Interviewer: A phenylalanine surrounded by acidic residues marks this site on a DUF2004 domain-containing protein from Bacteroidota.

The target is: MTIKHFEEIDLNNLSDYYSKEIKLNGNTVNVDLNFDSATLTESDVNNLNNVFNLLQDLLKNSLTWIQQDLRTGVDVQEYINFHLEDFFEEEPEEILVGTDKSLSNQDRFLQTLHVSRIGIYPSTKDNYVVMDYMTNEDLSNYILVINVKSDLNLNYITIES

The starting minibinder is: MRLRARHALVYDRDGLKVYMFPERGLPPGRHYKVVVIYRDEDGDLVYPEHFIEAEDDDELERKLRAIVEFYEELVRRLR

Structure prediction before any mutation:
């Protein structure tokens, strides 16, 4: 029994942290595993492998959740406003460079977002997968954080620094 | 009802905005980065970042209020 993408892990001698870069849709994404226990059950391994088997669906769903939060929530709007209206208000083109100028600045900002890290925490049910979305990392270290439950449904979106 | 972290924008009056973000990589619920921005007719001023470490919500509120009051006084003198 092995963990997809992490087949080298000795499940009988588990460390608390593993990390590697994985190519997803032509982009490099850092993926890490965070263990609170020295042992995993067969169910734990199956749940981990389910994340990796459904990774493309998770990426697609996270974009949908971001767009839904923008329409009906507050967190994505605060992330955009912080960057466009407050931090780069005088020079919005600085962070919007290379985006489609026919779109609103808000929609242009969404075009800058990408997943930089996916963290997996098998000992939790509520924040089982944590996806870090970033805008241009040379200009901002603020993270749009997508918290995903162990059933791969959205828990909540927040902003961290 | 939300059972998660509060909104990042915690103060917005008279051109003074204060944001509070959880710090990544530190113990959850006790470490925050505070960003202060003041906008007048000439544009935005972004002040140096502040950091709060607090053991409970009362300490967090006291420390946040102290930062807000400091900048309220500072910008009042600019007007």
């Amino acid at each position: 029994m092995t963990i997809k993408h992490f087949e080298e892990i000795d499940l009988n001698n588990l460390s608390d942290y593993y990390s590697k870069e994985i190519k997803l849709n032509g982009n490099t994404v850092n993926v890490d595993l965070n263990f609170d226990s020295a042992t995993l059950t067969e169910s734990d391994v199956n749940n981990l492998n389910n994340v990796f088997n459904l990774l493309q669906d998770l990426l697609k769903n996270s974009l949908t959740w971001i767009q839904q939060d923008l329409r009906t929530g507050v967190d994505v709007q605060e992330y955009i406003n912080f960057h466009l209206e407050d931090f780069f208000e005088e020079e919005p083109e600085e962070i919007l460079v290379g985006t489609d100028k026919s779109l609103s600045n808000q929609d242009r900002f969404l075009q800058t977002l990408h997943v930089s890290r996916i963290g997996i925490y098998p000992s939790t049910k509520d924040n089982y997968v944590v996806m870090d979305y970033m805008t241009n990392e040379d200009l901002s270290n603020y993270i749009l954080v997508i918290n995903v439950k162990s059933d791969l449904n959205l828990n909540y979106i927040t902003i961290e620094s | 009802m939300r059972l998660r972290a509060r909104h990042a924008l915690v103060y917005d009056r008279d051109g003074l905005k204060v944001y509070m973000f959880p710090e990544r990589g530190l113990p959850p619920g006790r470490h925050y980065k505070v960003v202060v921005i003041y906008r007048d007719e000439d544009g935005d001023l972004v002040y140096p970042e502040h950091f709060i470490e607090a053991e409970d919500d009362d300490e967090l509120e006291r420390k946040l209020r102290a930062i807000v009051e400091f900048y309220e006084e500072l910008v009042r003198r600019l007007r």

How do they meet?

Designer: Binder Y19, F21 and V35 gather around that residue, target F82, while basic side chains pair with the target's acids. All structures and outcomes are computed, not measured, with binding changes read from how a structure prediction model scores each interface.

Interviewer: What happens with binder replacements Y to R at position 19 and D to R at position 44?

Designer: This mutant is inferior by the score to the start, our first reference. Y19 lies against target F82 and D86, hydrogen-bonding to the latter. R19 forms salt bridges with target E78 and D86, but the binder shifts and its V35 leaves F82. R44 finds no lasting partner.

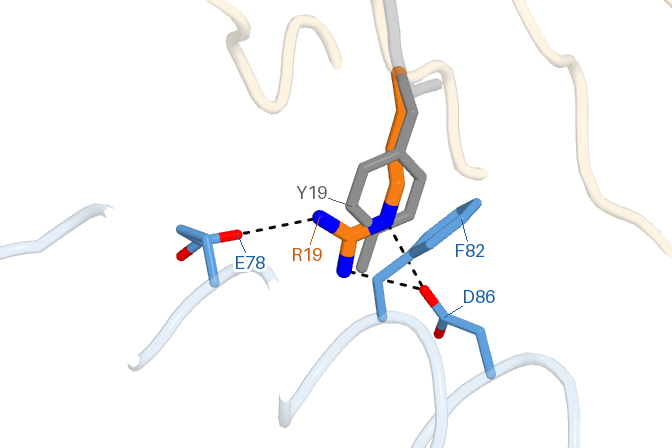
Y to R at position 19 beside target E78, F82 and D86, with the old side chain gray, the new orange and the target blue. The close-ups each come from a single predicted structure, whose polar contacts are dashed; the discussion ignores those that don't recur across predictions.

Interviewer: And K to R at position 17 with R to W at position 24?

Designer: That is expected to be a much weaker binder. Salt bridges from binder K17 to target D86, and binder R24 to target D132 and E160, disappear. The binder docks differently, with tryptophan against target F82 and Y142.

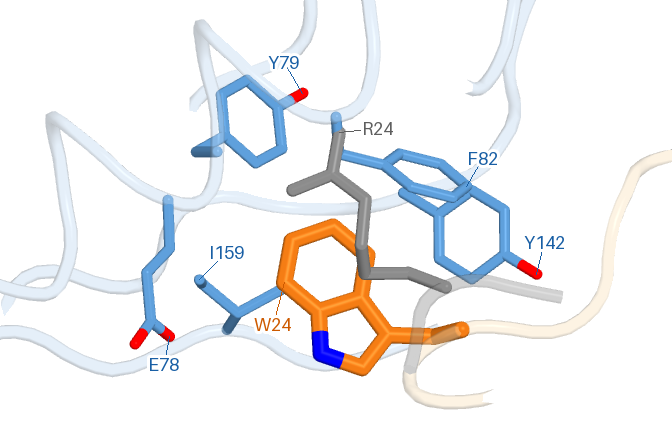
R to W at position 24, old binder overlaid on the new pose, near target E78, Y79, F82, Y142 and I159.

Interviewer: K to F at position 17 and K to R at position 33?

Designer: They are predicted to destabilize the complex greatly. The lysines engage target D86, Y142 and S161. The mutant cannot be placed reliably, so the cause is uncertain.

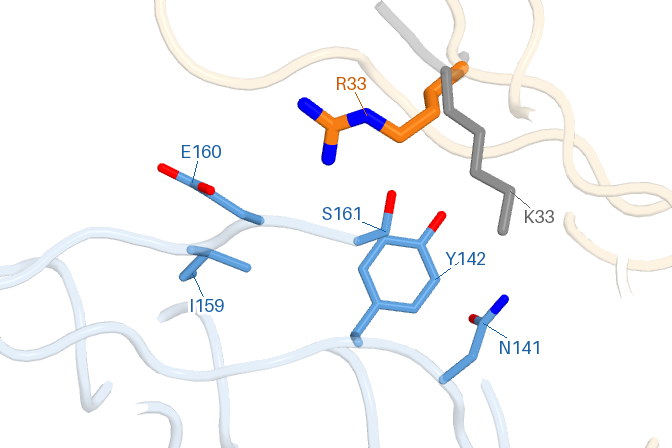
K to R at position 33, near target Y142 and S161.

Interviewer: What about F to L at position 21 and V to F at position 35?

Designer: They are expected to reduce affinity sharply, and no dependable arrangement emerges. Both original residues touch target F82, so redistributing their bulk may spoil the fit.

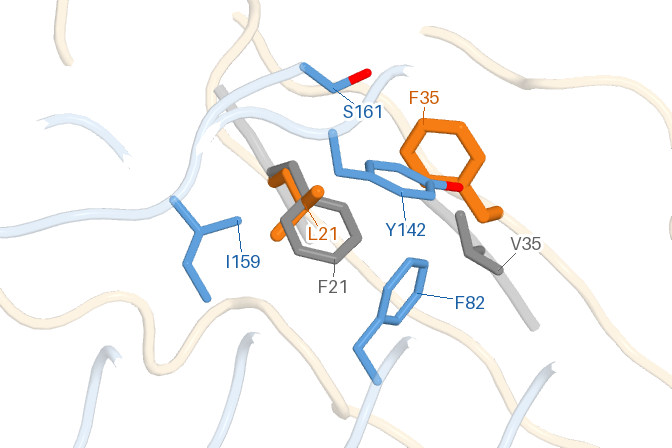
F to L at position 21 and V to F at position 35, near target F82, Y142 and I159.

Interviewer: L to H at position 9 and Y to V at position 19?

Designer: This is expected to be a weaker binder. H9 rests against target E78, but V19 loses tyrosine's hold on target F82 and D86, probably for lack of reach.

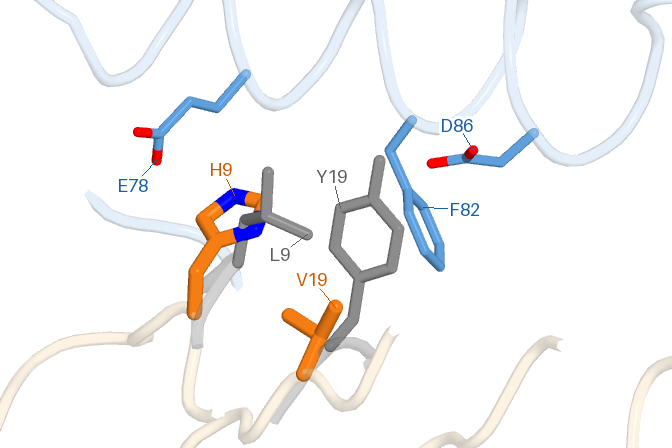
Y to V at position 19 and L to H at position 9, near target E78, F82 and D86.

Interviewer: How do R to K at position 2 and L to F at position 9 fare?

Designer: The mutant is inferior by the score. Position 2 loses its salt bridge to target D75, while F9, like leucine, only grazes target E78, apparently offering little in return.

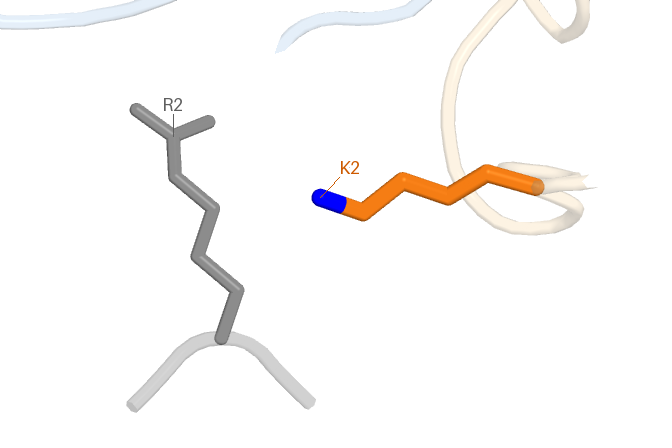
R to K at position 2, old binder overlaid on the new pose, with no target residue nearby.

Interviewer: V to A at position 10 and E to Q at position 23?

Designer: This one is superior by the score and becomes the reference. The contacts don't explain it: before and after, position 10 has no lasting partner and position 23 just brushes target S161.

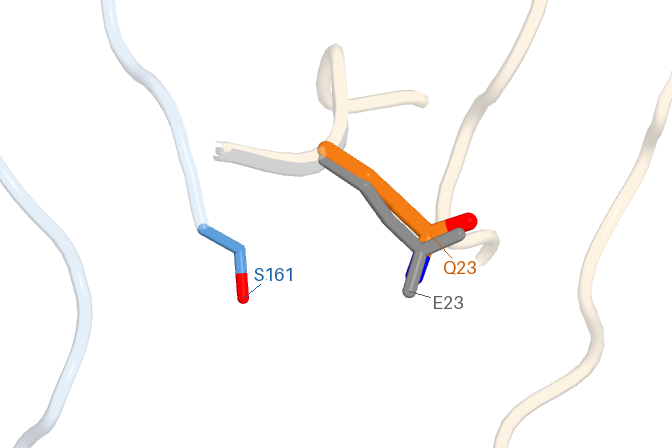
E to Q at position 23, near target S161.

Interviewer: And D to R at position 44 with D to E at position 58?

Designer: Predicted affinity is essentially unchanged, so the reference stays. Neither new side chain engages the target. Binder Y47 gains contacts with target D86 and F87, while binder R39 loses a hydrogen bond.

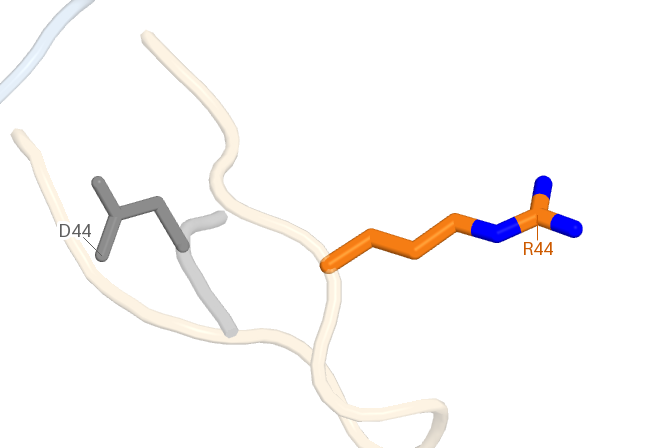
D to R at position 44, old binder overlaid on the new pose, with no target residue nearby.

Interviewer: I to V at position 37 with D to R at position 44?

Designer: They are predicted to stabilize the complex, and both carry forward. V37 touches target D86 as isoleucine does, and R44 stays free. Binder K17 gains a salt bridge to target E85, and binder L45 settles against target D86 and E89. Perhaps the smaller valine lets its neighbors approach, though neither replacement is tested alone.

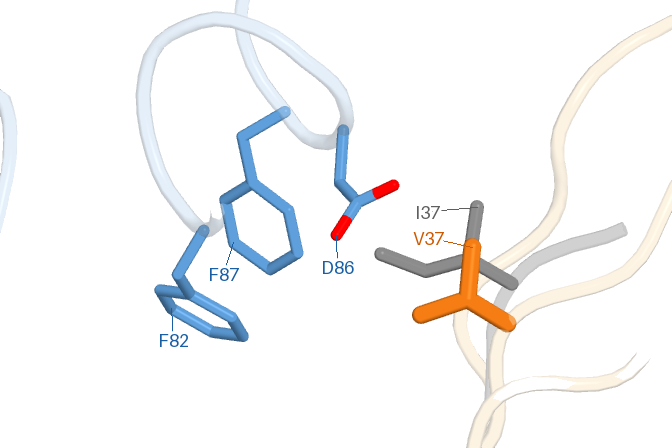
I to V at position 37, near target F82, D86 and F87.

Interviewer: What of R to Y at position 4 and A to R at position 8?

Designer: They are expected to reduce affinity. R8 pairs with target D75 and E78, but position 4 loses its bridge to E78, and binder H7 and L9 lose contacts. The loop may accommodate the added bulk poorly.

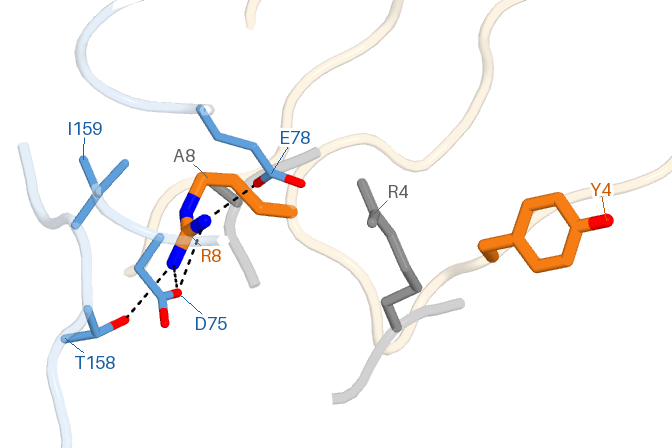
A to R at position 8 and R to Y at position 4, near target D75, E78 and I159.

Interviewer: L to K at position 45 and Y to K at position 47?

Designer: The mutant is expected to be a stronger binder and takes over as reference. Where leucine merely touches target D86 and E89, K45 forms salt bridges with both and hydrogen-bonds to the backbone of target E85. K47 keeps tyrosine's contact with target F87. Positive charge plausibly suits this acidic patch.

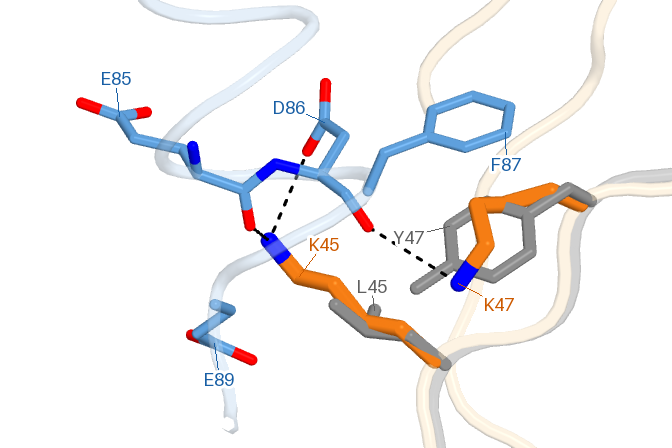
L to K at position 45 and Y to K at position 47, near target E85, D86, F87 and E89.

Interviewer: L to Y at position 9 and P to R at position 22?

Designer: They are predicted to destabilize the complex. Binder positions 8 and 9 lose their backbone hydrogen bonds to target E78. R22 keeps the backbone bond to target S161 but lacks proline's packing against target E160.

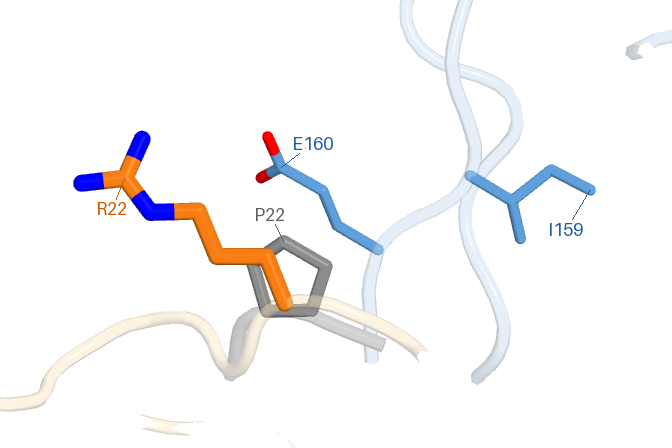
P to R at position 22, near target I159 and E160.

Interviewer: How about K to Y at position 33 and K to V at position 47?

Designer: That mutant is far inferior by the score. Both positions keep their packing but lose hydrogen bonds, to target Y142 and the backbone of target D86 respectively. Packing alone seems insufficient.

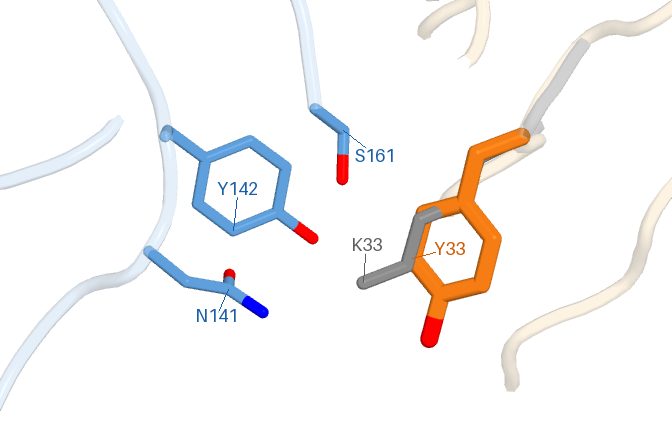
K to Y at position 33, near target N141, Y142 and S161.

Interviewer: P to Y at position 22 and K to T at position 47?

Designer: They are expected to reduce affinity greatly. Y22 adds a backbone bond to target I159 but leaves target E160, and T47 loses target D86 and F87. Proline's rigidity, lysine's reach or both may matter.

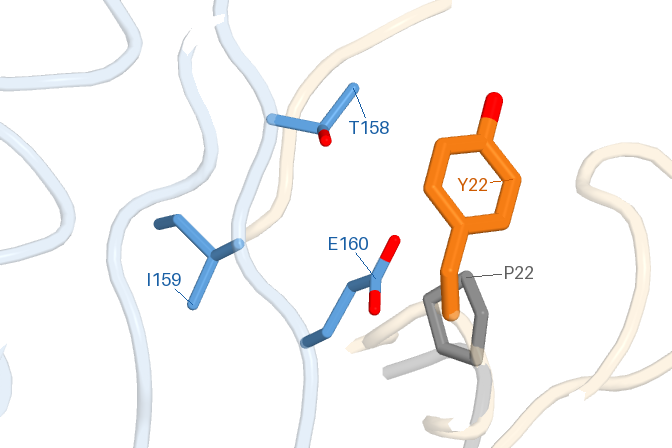
P to Y at position 22, near target T158, I159 and E160.

Interviewer: A to L at position 5 and H to R at position 7?

Designer: These are expected to enhance affinity, and both join the reference. R7 stays against target V74 and trades histidine's hydrogen bond with target D75 for a salt bridge with target E78, which binder R4 relinquishes. Position 5 remains out of steady contact, though it could contribute indirectly.

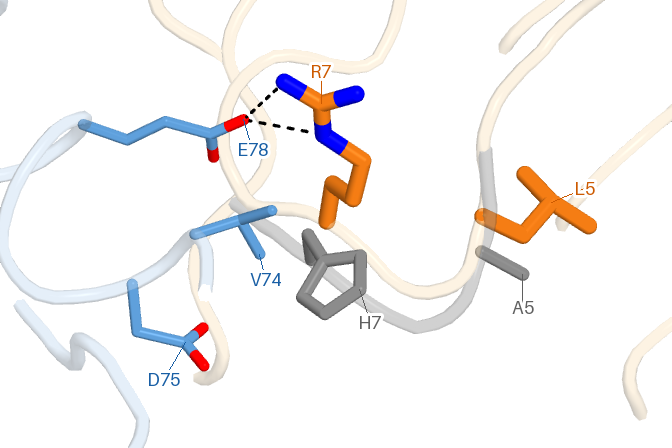
H to R at position 7 and A to L at position 5, near target V74, D75 and E78.

Interviewer: And Y to L at position 19 with P to N at position 22?

Designer: They are predicted to destabilize the complex severely. L19 still touches target F82 but has no hydroxyl for target D86. N22 loses the packing against target E160, and binder V35 leaves target F82 and F87.

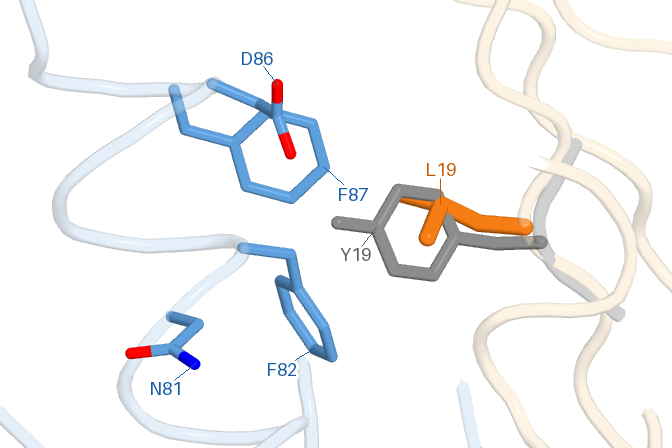
Y to L at position 19, near target F82, D86 and F87.

Interviewer: R to F at position 24 and R to M at position 39?

Designer: This is expected to be a weaker binder. F24 still touches target I143 and avoids the like charge of target R117, but forfeits salt bridges to target D132 and E160. M39 loses the bridge to target E89. Those attractions probably outweigh the repulsion.

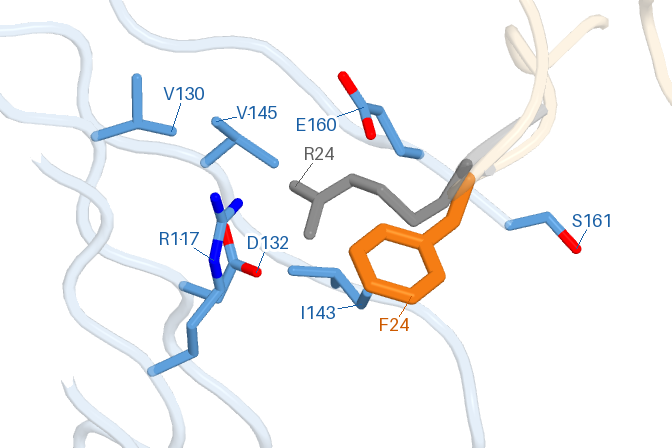
R to F at position 24, near target R117, D132, I143 and E160.

Interviewer: Which design is best overall?

Designer: The reference carrying L5, R7, A10, Q23, V37, R44, K45 and K47, which is far superior to the start by the score and has a confidently predicted interface.

Its sequence is: MRLRLRRALAYDRDGLKVYMFPQRGLPPGRHYKVVVVYRDEDGRKVKPEHFIEAEDDDELERKLRAIVEFYEELVRRLR

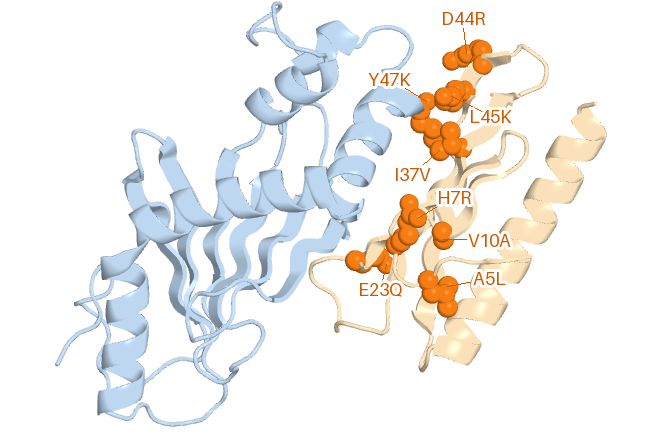
The final complex, target pale blue and binder pale orange, with side chains that differ from the start as orange spheres.

Interviewer: What does this target want from a binder?

Designer: The predictions favor aromatic Y19 and F21 with compact V35 around target F82, and tyrosine's hydroxyl toward target D86. They favor basic residues around that core: binder R7 for target E78, binder K17, R39 and K45 for target E85, D86 and E89, and binder R24 for target D132 and E160. They also favor keeping binder P22 against the target's chain end, K33 bonded to target Y142, and a long K47 against target F87.

Since the replacements come in pairs, individual preferences remain inferences. Still, the predictions argue against shrinking the central aromatics, adding bulk at binder positions 8 and 9, stripping away paired charges, or adding salt bridges at the expense of existing packing and backbone bonds.